# Mutating a helical minibinder against prophage PssSM-02

A phenylalanine on a loop of the prophage PssSM-02 target stood out in this site, touched by both binding helices of a 77-residue minibinder. Beyond it lay a stretch of strands and a cluster of acidic side chains. All structures and binding outcomes here were computed rather than measured.

Target: MSTYPYIATITVSTENFGGDVEATENPGIRVGLEAVTETLKKVHFVNTLAAPDGATHICVTLDNGLSYYGPIVNGHAELEGGWIAFECDMLTPQELGL

Starting binder: SFQELQVRIIRNNAMNLFILIELGNTKRTRRALRRFEEYVEYLARAIKKHGASEEILRAFQEILEKQQEIYEKIAQQ

Predicted structure:
């Protein structure tokens, strides 16, 4: 991913919806969102994200109001940026022509 | 609040389902429906466990009405 067309709030949390949840919000993050498959998304972000210990889930809320949520599969982070792969069945803005 | 985020996630998943139904992608629709049902169930459990504001309860009732509408649209396919 070489472009970051969206501003998002990225929320990283320790639990699925139904349990006791610790969550960390990261507002104002420059992101790109990629559909790796119909069920797997990858969010690319600049800079770093804060997350609770033992994070298992991610929600990417774009400034256009769309929210992409699911369990984290994998990730990679450095000081200049990184990415998180997560399960999500939603159509991306690119798939919607946005 | 976290329940407000849960509501937003479920609303977005409902919108996605309506689009998938219109596109006629039956396999993707059924997979997305299972995820949507899971999220509705989890919000219901969170409300039961922690209580909820009147705003959240109204949103949840609206979500259940959307869920019924989704089932009806799928049945028409």
């Amino acid at each position: 991913m070489s472009t970051y067309p969206y501003i998002a709030t990225i929320t990283v949390s320790t639990e699925n919806f139904g349990g006791d949840v610790e969550a960390t919000e990261n507002p104002g993050i420059r992101v790109g969102l990629e559909a790796v498959t119909e069920t797997l998304k990858k969010v690319h972000f600049v800079n770093t994200l804060a997350a609770p210990d033992g994070a298992t889930h991610i929600c990417v809320t774009l400034d256009n109001g769309l929210s992409y949520y699911g369990p984290i599969v994998n990730g990679h982070a450095e000081l200049e940026g990184g990415w998180i792969a997560f399960e999500c069945d939603m159509l991306t803005p690119q798939e919607l022509g946005l | 609040s976290f329940q407000e985020l849960q509501v937003r996630i479920i609303r977005n998943n409902a919108m996605n389902l309506f689009i998938l139904i219109e596109l006629g992608n039956t396999k993707r629709t059924r997979r997305a429906l299972r995820r949507f049902e899971e999220y509705v169930e989890y919000l219901a459990r969170a409300i039961k466990k922690h209580g909820a504001s009147e705003e959240i309860l109204r949103a949840f009732q609206e979500i259940l009405e959307k869920q019924q509408e989704i089932y009806e649209k799928i049945a028409q396919q």

Every mutation was in the binder, and each design was compared with the template, the best design up to that point.

## 1. Positions 5, 13, 20 and 31

The first design changed leucine 5 to threonine, asparagine 13 to tryptophan, leucine 20 to glutamine and arginine 31 to histidine. On the target, Leu5 had touched Thr11 and Cys59, Asn13 Met90, and Leu20 Leu91, while Arg31 had paired with Glu38 and Asp89. Predicted binding was far weaker, with no reliable placement. Losing both nonpolar surface and positive charge may have been responsible.

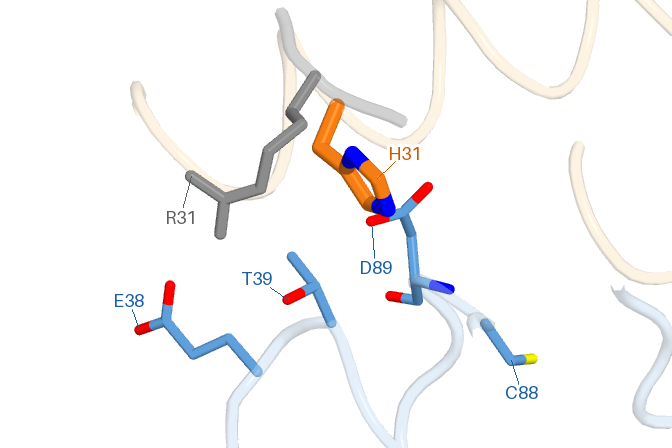
Arginine 31 to histidine, overlaid on the template's pose near target Glu38 and Asp89, with the old side chain gray, the new orange and target residues blue. These views use one predicted model apiece and draw its polar contacts as dashes; the description keeps to bonds found in a majority of the models.

## 2. Positions 2, 32 and 50

This design changed phenylalanine 2 to histidine, alanine 32 to leucine and histidine 50 to tyrosine. Phe2 had rested on target Phe17 and Val21; the others had grazed target Asp89 and Asp20, respectively. It underperformed in silico. His2 hydrogen-bonded to the target's Phe17 backbone and Tyr50 to its Asp20, while Leu32 met its Asp89. Perhaps the new bonds did not repay crowding an acid with leucine.

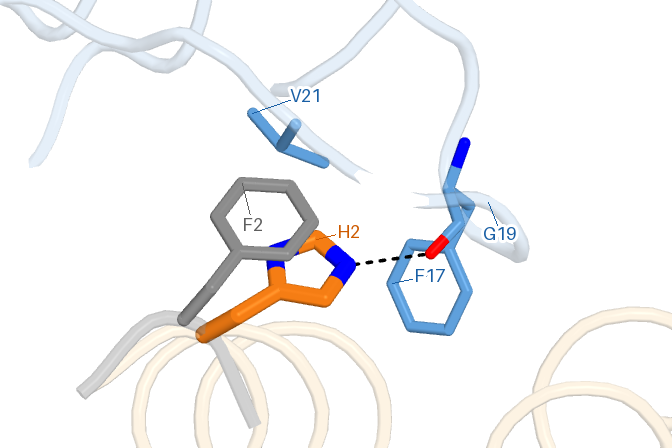
Phenylalanine 2 to histidine, with target Phe17, Gly19 and Val21.

## 3. Positions 6, 8, 43 and 49

The mutations were glutamine 6 to histidine, arginine 8 to histidine, leucine 43 to phenylalanine and lysine 49 to arginine. On the target, Gln6 had bonded to the Phe17 backbone, Arg8 had touched Ser67, and Lys49 had paired with Asp20; Leu43 had no steady partner. Predicted affinity increased, making this the template. His6 lay against target Phe17, while His8 and Arg49 bonded to the backbones of target Gly65 and Gly18. Glycine leaves its backbone accessible, which may have favored these contacts, though no mutation was isolated.

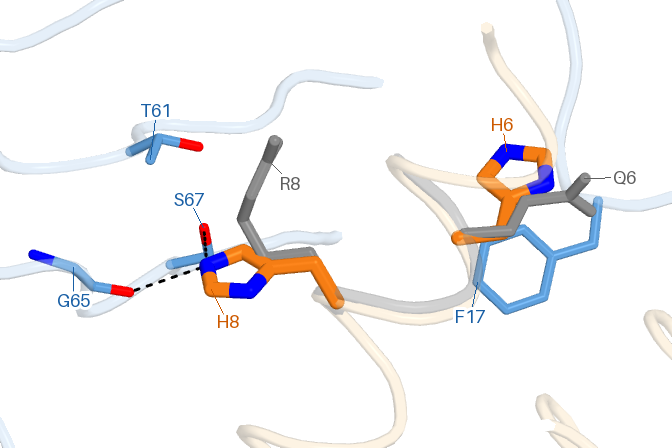
Glutamine 6 and arginine 8 to histidine, with target Phe17, Gly65 and Ser67.

## 4. Positions 10, 28 and 31

Next came isoleucine 10 to arginine, arginine 28 to aspartate and arginine 31 to asparagine. Ile10 had touched target Phe17, and the arginines in the second helix had formed salt bridges with target Glu95 and Glu38, respectively. The predicted effect was strongly negative, and the pose became uncertain. Removing positive charges and adding a negative one probably suited the acidic cluster poorly.

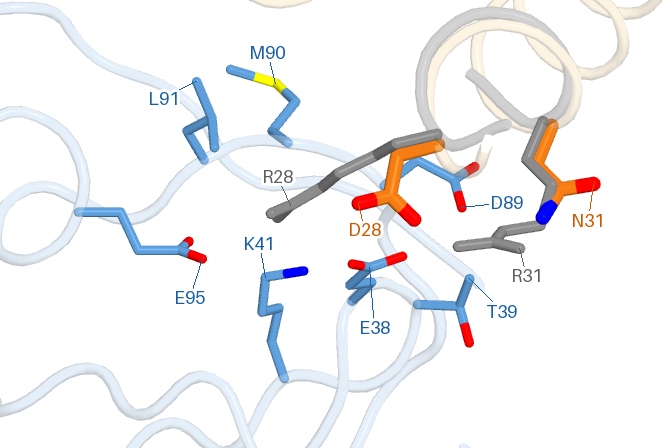
Arginine 28 to aspartate and arginine 31 to asparagine, overlaid on the template's pose near target Glu38, Asp89 and Glu95.

## 5. Positions 9 and 13

In the first helix, isoleucine 9 to leucine accompanied asparagine 13 to aspartate. Ile9 had nestled among target Phe17, Cys59 and Tyr69, and Asn13 against target Met90. The pair was expected to hurt badly. Leu9 kept only Tyr69, Asp13 had no stable contact, and binder Arg35 lost its salt bridges. Isoleucine's branching may have fitted the hollow better, and aspartate may have been unwelcome near the acids.

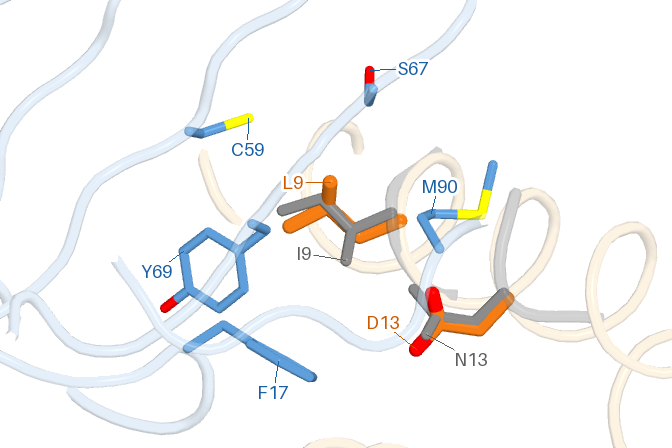
Isoleucine 9 to leucine and asparagine 13 to aspartate, with target Phe17, Cys59, Tyr69 and Met90.

## 6. Positions 12, 16 and 42

This design carried asparagine 12 to valine, asparagine 16 to valine and tyrosine 42 to isoleucine. Asn12 had bonded to the target backbone at Ser67, and binder Asn16 at Asp89 and Leu91; Tyr42 had covered target Asn16 and Phe17. Predicted affinity decreased sharply. The valines touched target Met90 but could not hydrogen-bond, and Ile42 lost Phe17. Nonpolar contact apparently could not replace the backbone bonds and the ring.

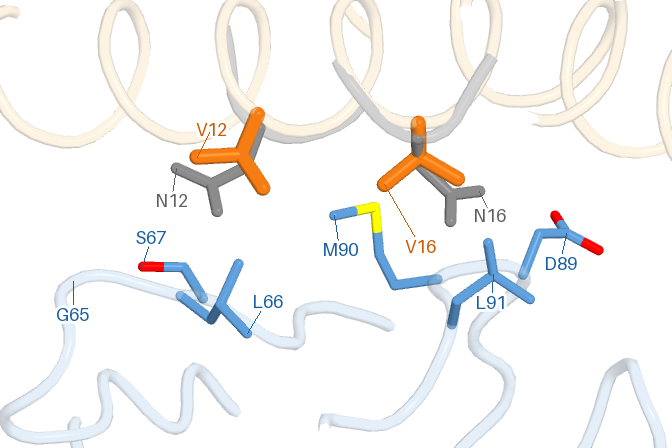
Asparagines 12 and 16 to valine, with target Ser67, Asp89, Met90 and Leu91.

## 7. Positions 23, 28 and 42

Here the mutations were leucine 23 to asparagine, arginine 28 to lysine and tyrosine 42 to methionine. On the target, Leu23 had brushed Leu91, Arg28 had reached Glu38, Leu91 and Glu95, and Tyr42 had met Asn16 and Phe17. The design underperformed by a wide margin in silico. Met42 preserved its contacts, but Asn23 held none and Lys28 kept only Glu38, suggesting that arginine's reach mattered alongside its charge.

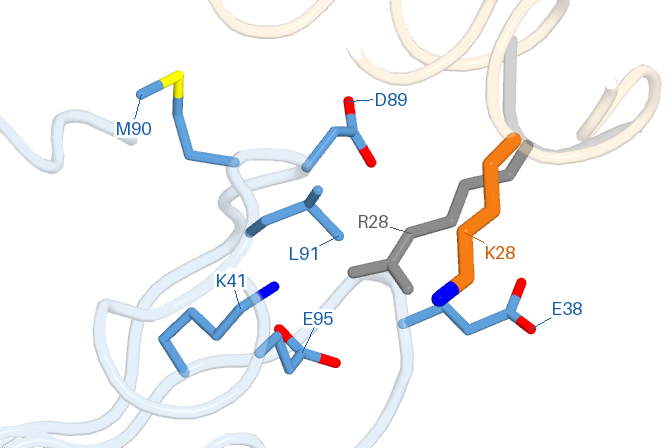
Arginine 28 to lysine, with target Glu38, Leu91 and Glu95.

## 8. Positions 16, 31, 35 and 42

This design changed asparagine 16 to aspartate, arginine 31 to phenylalanine, arginine 35 to tyrosine and tyrosine 42 to arginine. They had engaged, in order, the target's backbone at Asp89 and Leu91, its Glu38, its Glu87 and Asp89, and its Phe17 loop. Predicted binding was much weaker, and no dependable complex emerged. Aspartate lacks asparagine's hydrogen-bond donor, and aromatic rings cannot form salt bridges; either may have contributed.

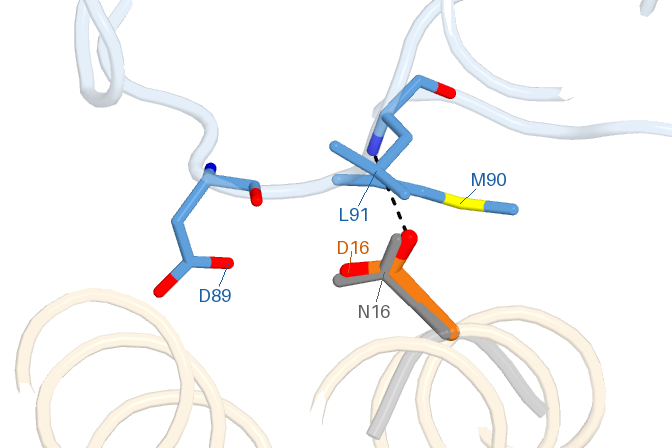
Asparagine 16 to aspartate, with target Asp89, Met90 and Leu91.

## 9. Positions 10, 16 and 50

The mutations were isoleucine 10 to leucine, asparagine 16 to glutamine and histidine 50 to lysine. Ile10 had touched target Phe17, binder Asn16 had bonded to the target backbone, and His50 had skimmed target Gly18. The predicted effect was positive, and this became the template. Leu10 retained Phe17, Gln16 lay against target Met90 and Leu91 while bonding to the latter's backbone, and Lys50 paired with target Asp20. The longer amide and added charge plausibly both helped.

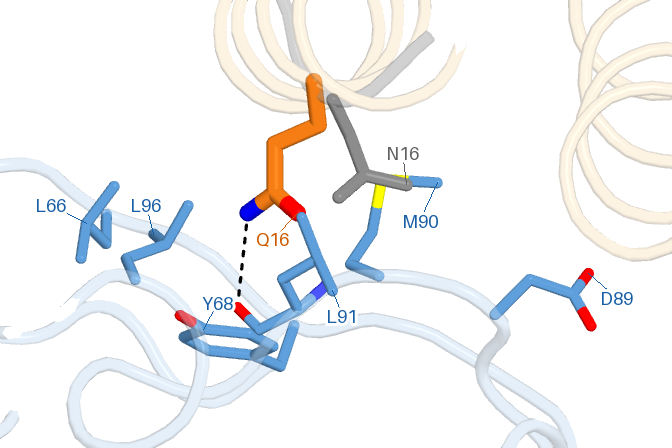
Asparagine 16 to glutamine, with target Asp89, Met90 and Leu91.

## 10. Positions 16, 20 and 28

Glutamine 16 to methionine, leucine 20 to alanine and arginine 28 to lysine altered residues that had all touched target Leu91. Predicted affinity decreased steeply, leaving no trustworthy pose. Methionine could not donate glutamine's hydrogen bond and alanine offered little surface, so the grip around Leu91 probably loosened.

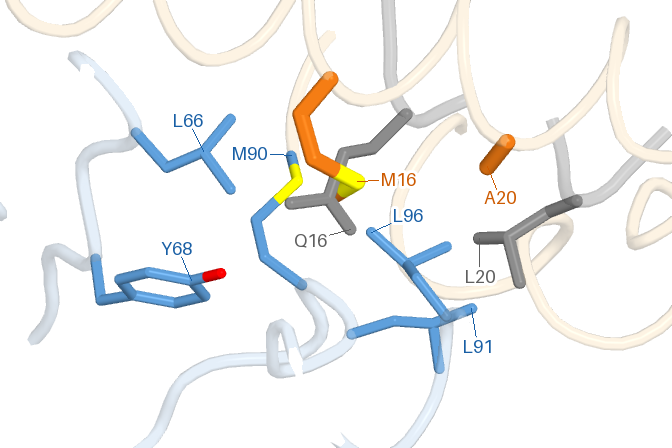
Glutamine 16 to methionine and leucine 20 to alanine, with target Met90, Leu91 and Leu96.

## 11. Positions 13 and 15

This design combined asparagine 13 to serine with methionine 15 to arginine. Asn13 had rested on target Met90, and Met15 had grazed target Leu66. The changes were expected to hurt. Ser13 scarcely reached Met90 and Arg15 only brushed target Gly65 and Leu66, so contact was seemingly lost without compensation.

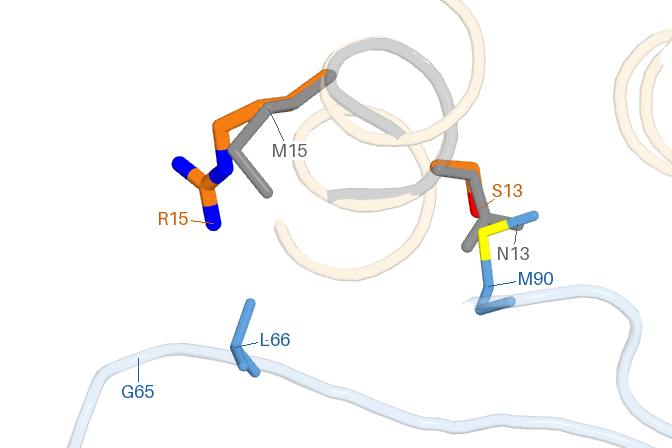
Asparagine 13 to serine and methionine 15 to arginine, with target Gly65, Leu66 and Met90.

## 12. Positions 31 and 50

Arginine 31 to phenylalanine and lysine 50 to arginine replaced the partners of target Glu38 and Asp20, respectively. The predicted effect was heavily negative, and the binder's position was unresolved. Since position 50 stayed positive, losing Arg31 was the likelier cause.

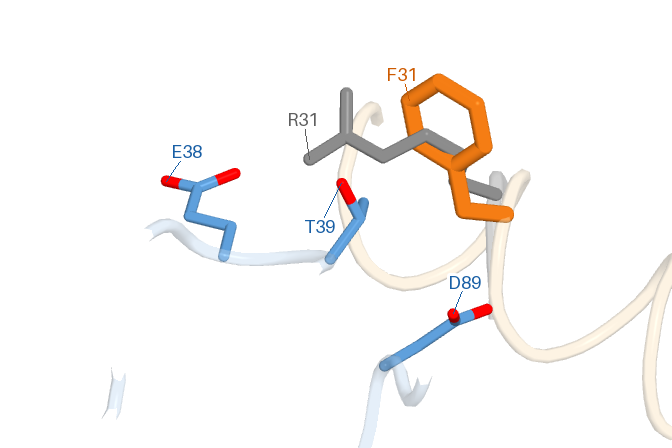
Arginine 31 to phenylalanine, with target Glu38, Thr39 and Asp89.

## 13. Positions 5, 28 and 50

The mutations were leucine 5 to glutamine, arginine 28 to glutamine and lysine 50 to methionine. Leu5 had touched target Thr11, while Arg28 and Lys50 had paired with target Glu95 and Asp20. The design greatly underperformed in silico and had no credible pose, possibly because charge pairing was removed at both ends of the interface.

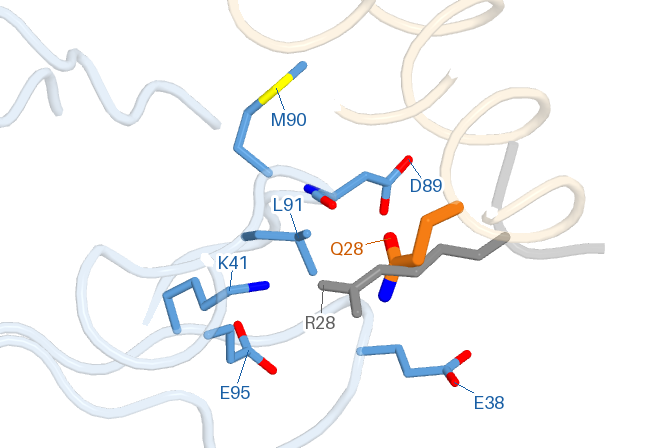
Arginine 28 to glutamine, with target Glu38, Leu91 and Glu95.

## 14. Positions 10 and 12

Leucine 10 to glutamate came with asparagine 12 to valine. Leu10 had leaned on target Phe17, and Asn12 had bonded to the target's Ser67 backbone. Predicted binding was weaker. Glu10 found no lasting partner, Val12 touched only target Leu66, and binder Tyr39, Tyr42 and Phe43 all lost Phe17. A charge beside that ring probably disturbed its nonpolar surroundings, compounding the missing hydrogen bond.

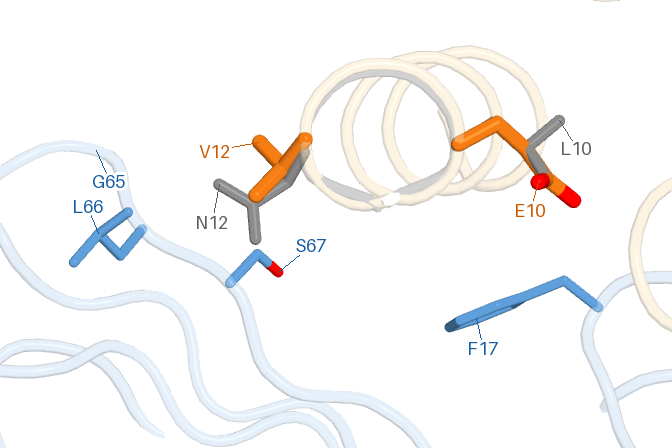
Leucine 10 to glutamate and asparagine 12 to valine, with target Phe17, Leu66 and Ser67.

## 15. Positions 2 and 23

At opposite ends of the first helix, the mutations were phenylalanine 2 to methionine and leucine 23 to arginine. Phe2 had covered target Val21 and Ala23, while Leu23 had hardly reached target Leu91. This design outperformed the template in silico and replaced it. Met2 kept both contacts, Arg23 bonded to the target's Glu95 backbone, and binder Asn12 gained a bond to that of target Gly65. Arginine's length and charge may have suited this acidic edge.

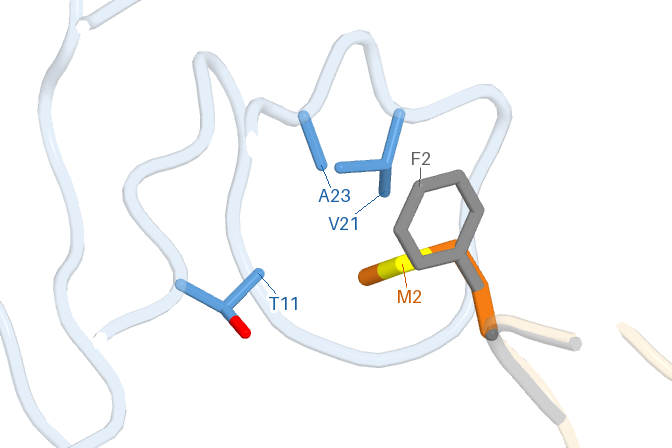
Phenylalanine 2 to methionine, with target Thr11, Val21 and Ala23.

## 16. Positions 16, 23 and 35

This design changed glutamine 16 to phenylalanine, arginine 23 to methionine and arginine 35 to leucine. Gln16 and Arg23 had bonded to the target backbone at Leu91 and Glu95, and Arg35 had bridged target Glu87 and Asp89. Predicted affinity decreased greatly. Phe16 still touched target Met90 and Leu91, and Leu35 met Asp89, but those polar links vanished, which likely explained the drop.

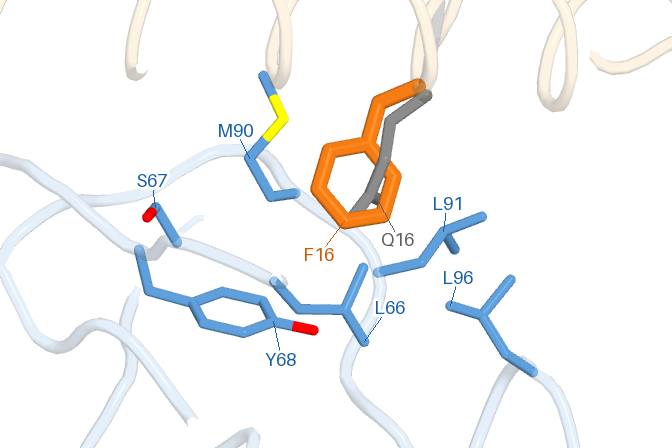
Glutamine 16 to phenylalanine, with target Met90 and Leu91.

## What the predictions favored

The best was design 15, which also carried the mutations of designs 3 and 9. Its modelled interface was confident, and its predicted binding was far stronger than at the start.

Final binder: SMQELHVHILRNNAMQLFILIERGNTKRTRRALRRFEEYVEYFARAIKRKGASEEILRAFQEILEKQQEIYEKIAQQ

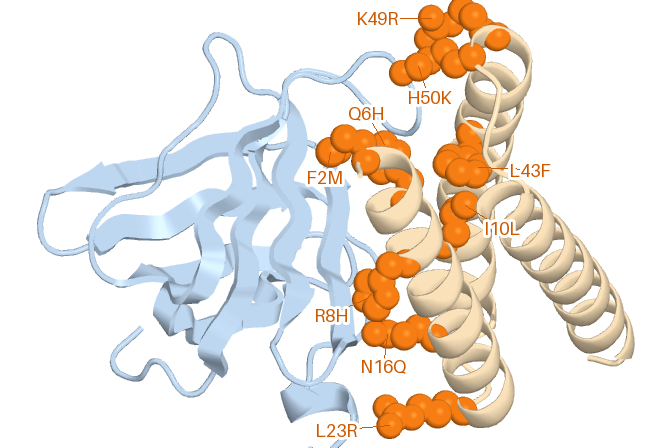
The final complex, with the target pale blue, the binder pale orange and side chains differing from the start as orange spheres.

Because mutations came in groups, these preferences are inferences. Around target Phe17, the predictions favored isoleucine at binder position 9, leucine or isoleucine at 10, and aromatic rings at 39, 42 and 43. Leucines at 5 and 20 covered the target's Cys59 and Leu91. Hydrogen bonds to the target backbone came from histidines at 6 and 8, asparagine at 12, glutamine at 16 and arginine at 23.

For the target's acids, the predictions favored binder arginines at 28, 31 and 35 facing Glu95, Glu38, Glu87 and Asp89, and positive residues at 49 and 50 facing Asp20. They argued against adding acids to the binding face, replacing the amides at 12 and 16 with nonpolar side chains, and giving up Arg31 or Arg28, the latter even for lysine.